Edits to a nanobody directed at a Microbispora SCP orthologue domain-containing protein

Target, a bacterial SCP orthologue domain-containing protein from Microbispora (possibly a single domain of it): MYEQYLHGVPEAADTVRRWARTTARQHHPALADECERIIARLVADAVPRTPADGLIKVVIIPSLTGLRIEVGDPGDPVPSGAGSEWAEVSTLAASFGASRTAQGHRAWAELRKPTRAGGDVR

Starting binder, a nanobody (VHH): EVQLVESGGGLVQAGGSLRLSCVASGIISSDHALAWYRQPPGNERDWVATIVTFGTFYADSVKGRFTVSRDNAKNTLYLQMNSLEPEDTATYYCWDVNGDIWGQGTLVTVSS

A model of the two together, with the target as the first chain:
């Protein structure tokens, strides 16, 4: 498990990109581009809910089959599906969601490594 | 238990510079986020700057004037403060975000 902290400032999404790509390459290199793009979107979504002195927590959880990305912020909980724009996340992630927590708000996405269809010849 | 100790505060004229240090009593992991906060007299503690493994973050009020850095070999966090203004007068604290450990503070007074 890999975790880092960011602040609710406009540059947060860009500053996390390299860390996310480097971390993803250590476990699933084929997912590095998707991981970088997804975490940047989830962080950008979290920034407006986070004061500049507030913290965004980012977590990357490797598994045998892929990566789980979690982004938490101190914002007020929102109902499921309300006010969220997740177009790129929905295109790249195998699954995704958001929920409220005791600490505020948490968004997540799961990436799965590519597999060959049909299973015959590689 | 790791403890953080700030130093380098003092009285300085507007336009001047100071460098603050925060020394840890033990090893703080290089992947910890380390931050500077300040508490102006009679006010709440405000964020100043944070350093993480992949970059730095600054409050708008200090951008271009303050620089945060760390020396992992010395377990030390630094804050270089340039072009100081009277509004920068505060007690400055360092914080190990991951460890949730605060220093005791060092007072900076900027006279006009």
């Amino acid at each position: 498990m890999y975790e880092q902290y960011l602040h609710g400032v406009p540059e947060a999404a860009d500053t996390v990109r390299r860390w996310a790509r480097t971390t993803a390459r250590q476990h699933h290199p084929a997912l590095a581009d998707e991981c970088e793009r997804i975490i940047a979107r989830l962080v950008a979504d979290a920034v407006p809910r986070t004061p500049a002195d507030g913290l965004i927590k980012v977590v990357i959880i490797p598994s045998l089959t892929g990566l789980r990305i979690e982004v938490g912020d101190p914002g007020d909980p929102v109902p499921s599906g309300a006010g969220s724009e997740w177009a790129e996340v929905s295109t790249l992630a195998a699954s995704f969601g958001a929920s409220r927590t005791a600490q505020g708000h948490r968004a997540w996405a799961e990436l799965r490594k590519p597999t060959r269809a049909g299973g015959d010849v590689r | 238990e790791v403890q953080l100790v700030e130093s380098g505060g003092g009285l300085v004229q507007a336009g001047g510079s100071l460098r603050l240090s925060c020394v840890a009593s033990g090893i703080i992991s290089s992947d910890h986020a380390l931050a500077w906060y300040r508490q102006p007299p009679g006010n709440e503690r405000d964020w100043v700057a944070t350093i993480v493994t992949f970059g730095t973050f600054y409050a708008d009020s200090v951008k271009g004037r303050f620089t945060v850095s760390r020396d992992n070999a010395k377990n030390t966090l630094y804050l270089q403060m340039n072009s100081l203004e009277p509004e920068d007068t505060a007690t400055y604290y360092c914080w190990d975000v991951n460890g949730d450990i605060w220093g005791q503070g060092t007072l900076v007074t900027v006279s006009s």

Residues are numbered sequentially along each chain, not by an antibody scheme. The target site comprises strand residues E3 to H7 and L55, helix residues E11, A12, T15, V16 and W19, and loop residues V9, A52 and D53. The binder's CDR2 lies against the strand and helix, while CDR3 meets target Y5 and L55. From the framework, W47 hydrogen-bonds to target H7, Y37 bonds to the backbone of target D53, and K63 forms a salt bridge with target E11.

All structures and binding effects here are model predictions, not experimental findings. Each mutant is made from the best design so far and compared with it, and edits are carried forward only where stated.

1. T50V + F57I alters two CDR2 residues. T50 hydrogen-bonds to target H7, and F57 rests against target L6, H7, V9, A12 and T15. Introducing the pair sharply lowers predicted affinity. No reliable bound arrangement emerges. Loss of either the threonine hydroxyl or the broad aromatic face could be responsible.

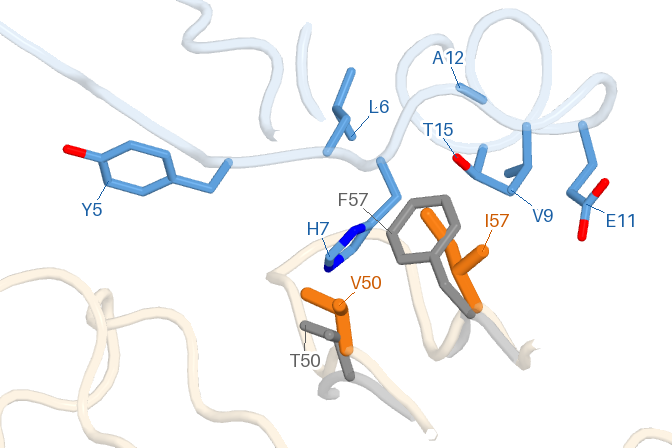
T50V + F57I laid onto the earlier pose near target L6, H7, V9 and T15, with old side chains gray, new ones orange and target residues blue. Each close-up shows one of several predicted models, with close polar atoms joined by dashes; the text goes by what most predictions agree on, which may be fewer bonds.

2. V97G removes a CDR3 side chain that contacts target Y5. Modelled binding strength seems far lower than for the best design so far. The binder cannot be placed with confidence. Glycine probably leaves the tyrosine ring without a nonpolar partner and may also loosen the loop.

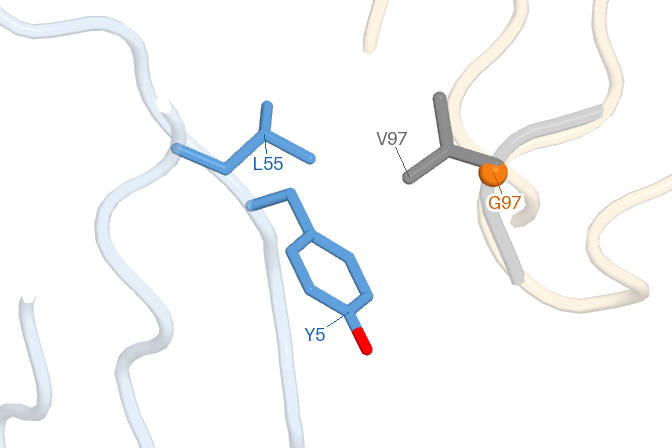
V97G overlaid on the earlier pose, with target Y5 and L55.

3. F54L + V97F changes F54, which lies against target Q4, L6, T15, V16 and W19, and V97, beside target Y5. Introduced into the best design so far, the pair produces a large predicted loss in binding. The new contacts are uncertain. Leucine may underfill the space between strand and helix, or phenylalanine may crowd target Y5.

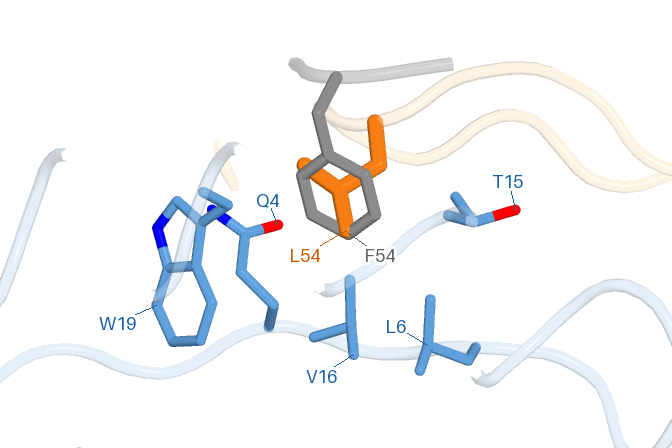
F54L with target Q4, L6, T15, V16 and W19.

4. V97P puts proline in place of the valine touching target Y5. For this mutant, computed affinity declines steeply. No dependable complex is obtained. Proline is nonpolar and close to valine in size, so its backbone constraint or its lack of a branched side chain is a plausible cause.

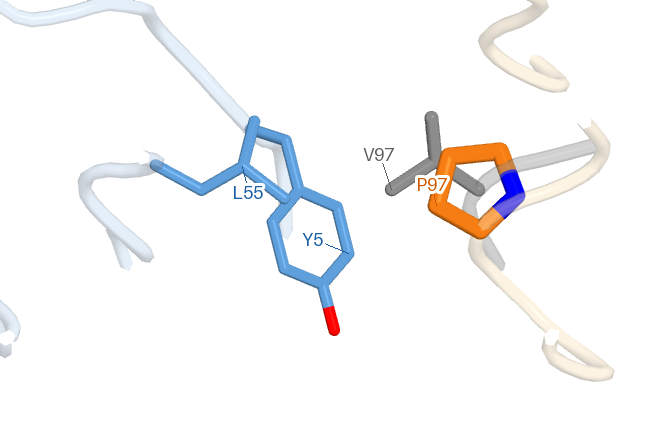
V97P superimposed on the earlier pose beside target Y5 and L55.

5. T53L + F57Y replaces T53, which hydrogen-bonds to target Q4, and F57, which covers the patch around target V9 and A12. If we introduce both, we see much looser predicted binding. The binder's position is unresolved. Leucine cannot form the side-chain hydrogen bond, and the tyrosine hydroxyl may suit a largely nonpolar patch poorly, but neither effect is isolated.

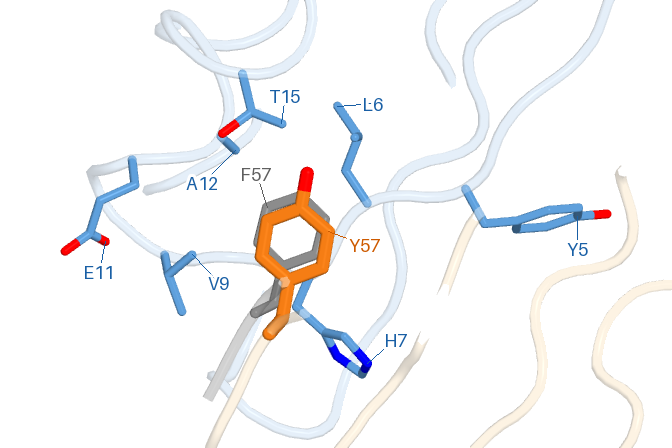
F57Y among target L6, H7, V9, E11, A12 and T15.

6. N98P changes a CDR3 asparagine that leans on target Y5. Introducing it lowers the binder's expected affinity for the target. P98 still touches target Y5, so the contacts do not explain the decline. A restricted backbone or the loss of the polar amide may contribute.

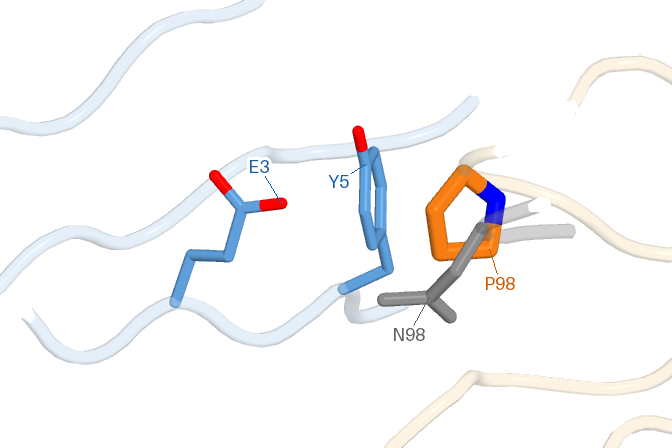
N98P with target E3 and Y5.

7. N98F places a phenyl ring where asparagine meets target Y5. Predicted binding strength seems far below that of the best design so far. The model settles on no trustworthy pose. Although aromatic rings often stack on tyrosine, this one may be too bulky or too nonpolar for a position near target E3.

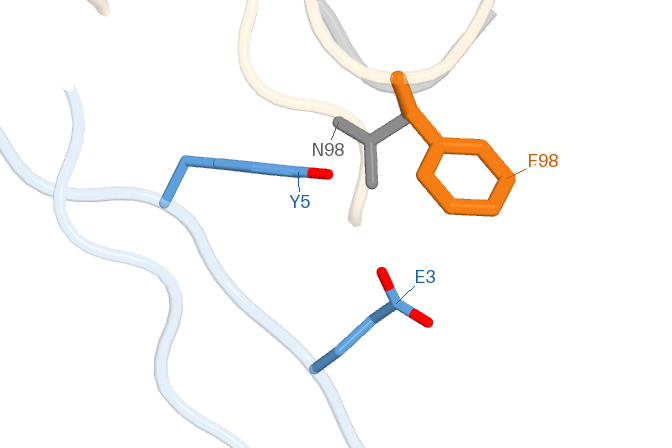
N98F laid onto the earlier pose, next to target E3 and Y5.

8. N98W exchanges the same asparagine, in contact with target Y5, for tryptophan. In the best design so far, it produces a large loss in computed binding. Contacts again cannot be assigned. Together with N98F, this suggests that large hydrophobic rings fit position 98 poorly.

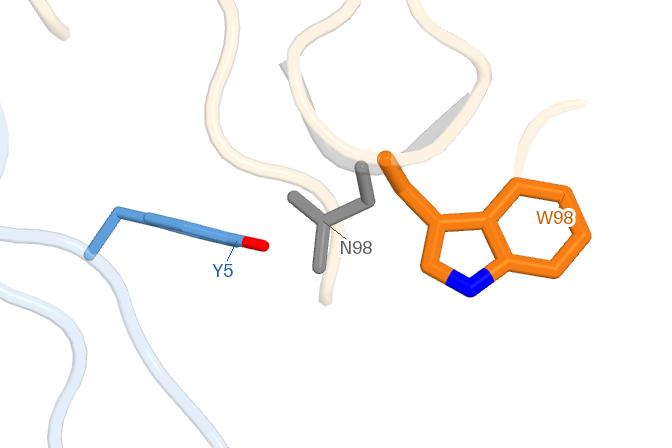
N98W overlaid on the earlier pose against target Y5.

9. T53V + N98Q removes the hydroxyl of T53, the hydrogen-bond partner of target Q4, and lengthens the amide side chain touching target Y5. For this mutant, predicted affinity holds roughly steady. V53 only grazes target Q4 and W19, while Q98 stays against target Y5. The hydrogen bond appears dispensable, unless glutamine offsets its loss. Neither edit is kept.

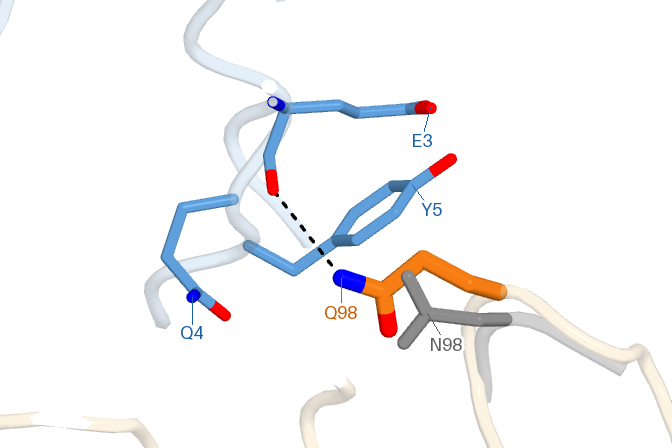
N98Q with target E3, Q4 and Y5.

10. D31H + F54W changes D31 in CDR1, which just brushes target Q4, and F54, which reaches from target Q4 and L6 to the helix. If we introduce both, we see far looser modelled binding. No convincing complex results. The indole may be too large for the space phenylalanine fills, although an effect of D31H cannot be excluded.

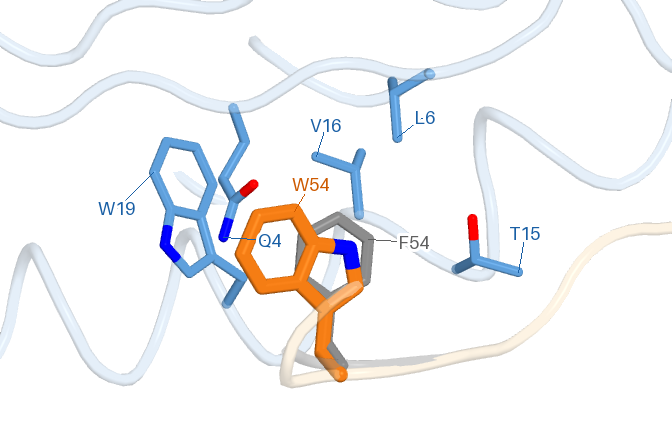
F54W superimposed on the earlier pose among target Q4, L6, T15, V16 and W19.

11. T50Y + N98F places aromatic rings where T50 bonds to target H7 and N98 touches target Y5. Introducing them greatly lowers predicted affinity. The bound geometry is uncertain. Tyrosine may crowd target H7, but N98F alone already gives a large loss, so little can be concluded about position 50.

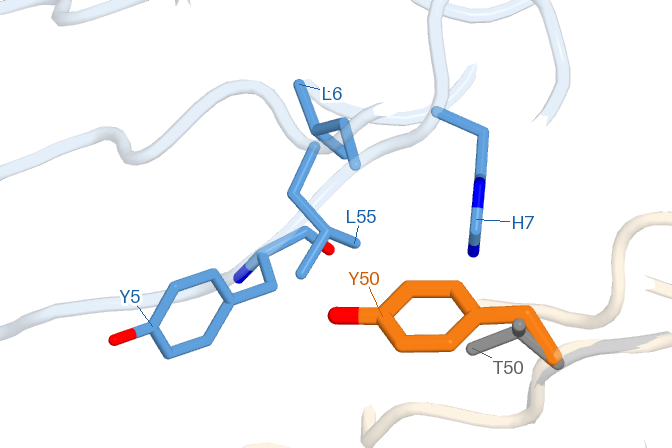
T50Y laid onto the earlier pose, with target Y5, L6, H7 and L55.

12. F54L + V97D replaces the ring between target L6 and W19 and the valine against target Y5. Computed binding strength seems much lower than for the best design so far. The binder has no well-defined placement. Burying a carboxylate beside the tyrosine would probably be costly, and leucine may also give up packing at position 54.

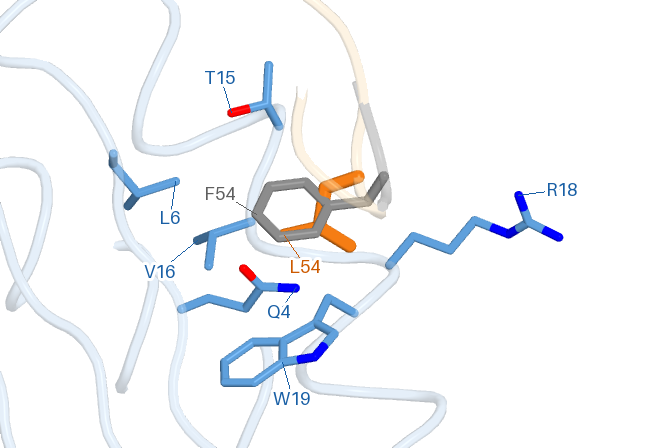
F54L overlaid on the earlier pose near target Q4, L6, T15, V16 and W19.

13. V97A trims the side chain contacting target Y5 to a methyl group. Introduced into the best design so far, it produces a large predicted loss in binding. No reliable contacts can be read. Alanine has neither glycine's flexibility nor proline's constraint, which points to missing nonpolar bulk as the likely cause.

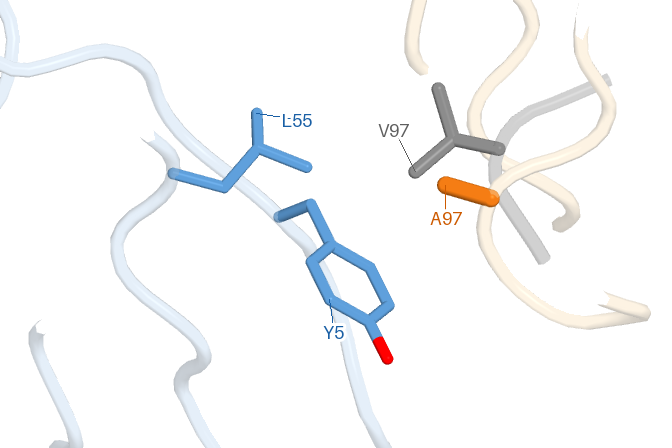
V97A with target Y5 and L55.

14. T53S + F54K shrinks the residue bonded to target Q4 and replaces the ring lying on target L6, V16 and W19 with lysine. For this mutant, modelled affinity declines sharply. The pose is undetermined. Serine retains a hydroxyl, so a charge in a hydrophobic patch is the likelier cause, though the edits are not tested separately.

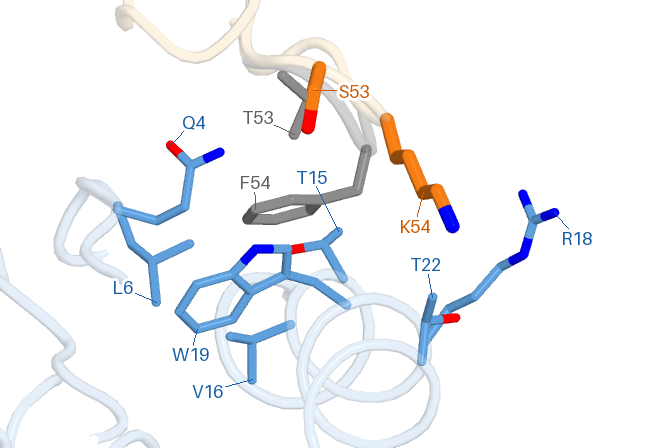
T53S + F54K superimposed on the earlier pose, with target Q4, L6, V16, R18 and W19.

15. T53N + V97I puts an amide where T53 bonds to target Q4 and adds a carbon to the side chain touching target Y5. If we introduce both, we see tighter predicted binding. I97 now reaches target L55 as well as Y5. N53 only skims target Q4 and W19, while binder V52 gains contact with target Q4. Fuller packing at position 97 would fit the losses with smaller residues, but the gain cannot be assigned to either edit alone. Both are carried forward.

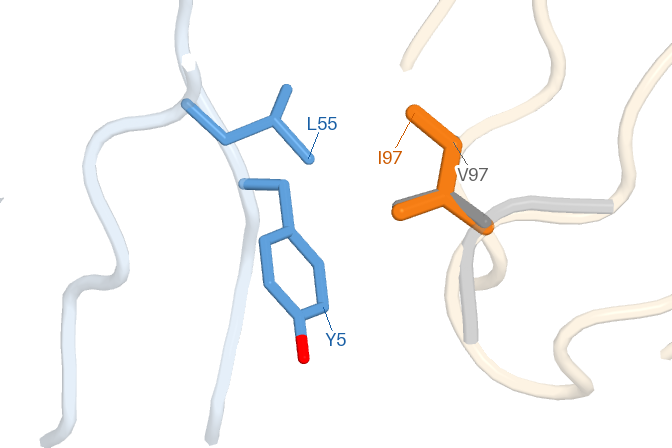
V97I with target Y5 and L55.

16. N98H, made on the T53N + V97I design, replaces the asparagine resting on target Y5. Introducing it raises predicted affinity. H98 keeps that contact, also lies against target Q4, and hydrogen-bonds to the backbone of target E3. The compact imidazole probably offers a flat packing surface and a well-placed polar nitrogen without the bulk of phenylalanine or tryptophan. The edit is carried forward.

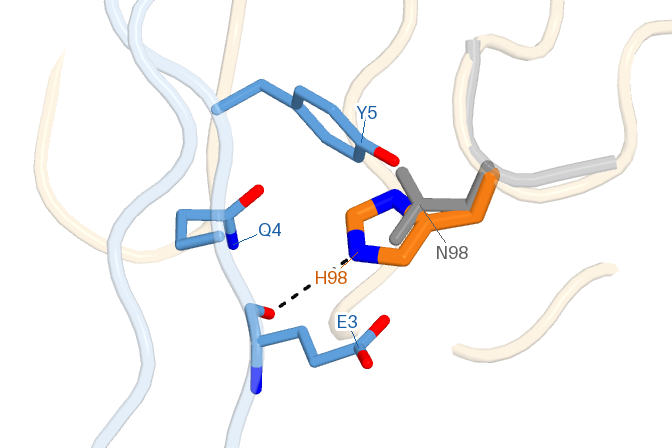
N98H with target E3, Q4 and Y5.

17. N53G + F54Y alters adjacent CDR2 residues. In the best design so far, N53 now hydrogen-bonds to target Q4, and F54 contacts target Q4, L6, T15, V16 and W19. Predicted binding strength for the mutant seems far lower. G53 makes no persistent contact, and Y54 rests on target R18 and W19, giving up the strand. The added hydroxyl may displace the ring, or glycine may let the loop shift. Neither edit is kept.

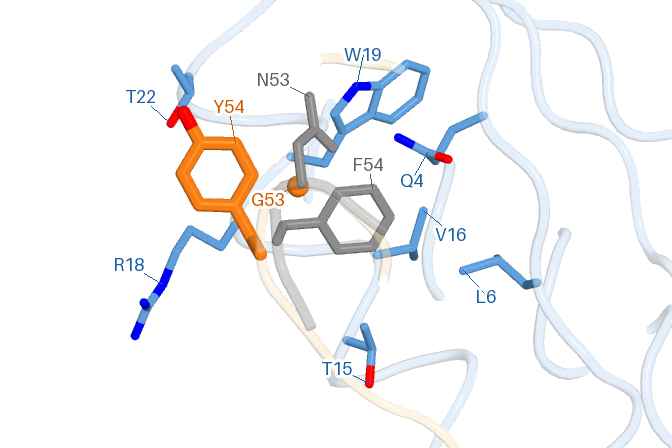
N53G + F54Y with target Q4, L6, T15, V16, R18 and W19.

The best design overall is mutant 16, which carries T53N + V97I + N98H. It is predicted to bind far better than the starting nanobody, and its interface is modelled with confidence.

Final sequence: EVQLVESGGGLVQAGGSLRLSCVASGIISSDHALAWYRQPPGNERDWVATIVNFGTFYADSVKGRFTVSRDNAKNTLYLQMNSLEPEDTATYYCWDIHGDIWGQGTLVTVSS

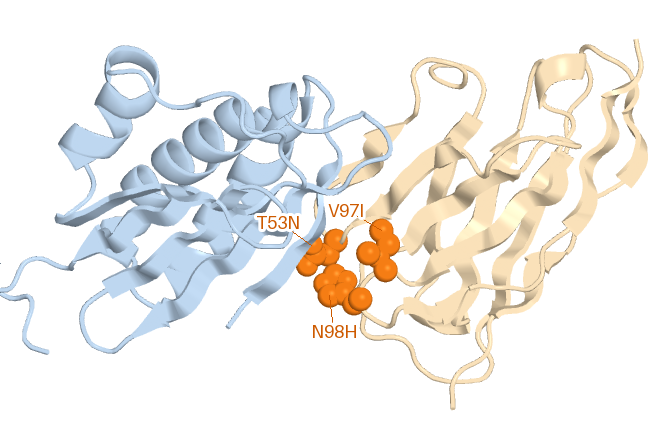
The whole final complex, with the target pale blue, the binder pale orange and side chains that differ from the start as orange spheres.

The predictions favor a binder that covers target E3 to H7 and the neighbouring helix with closely fitted side chains. In CDR2, F54 and F57 bridge strand and helix, while T50 joins framework W47 in hydrogen-bonding to target H7. Every mutant altering position 50, 54 or 57 fares far worse, although each carries a second edit, so threonine and the two phenylalanines are best retained. Position 53 seems more tolerant, with asparagine bonding to target Q4 in the final model. Supporting contacts run from the binder's V52 and D31 backbone to target Q4, from A33 to target Y5, from K63 to target E11, and from W95 to target L55.

In CDR3, the predictions favor a branched aliphatic residue at position 97, where isoleucine spans target Y5 and L55, and a compact polar ring at 98, where histidine reaches the backbone of target E3. They disfavor glycine, alanine or proline at 97 and proline or large hydrophobic rings at 98. On the weaker evidence of paired edits, they also argue against lysine at 54 and aspartate or phenylalanine at 97.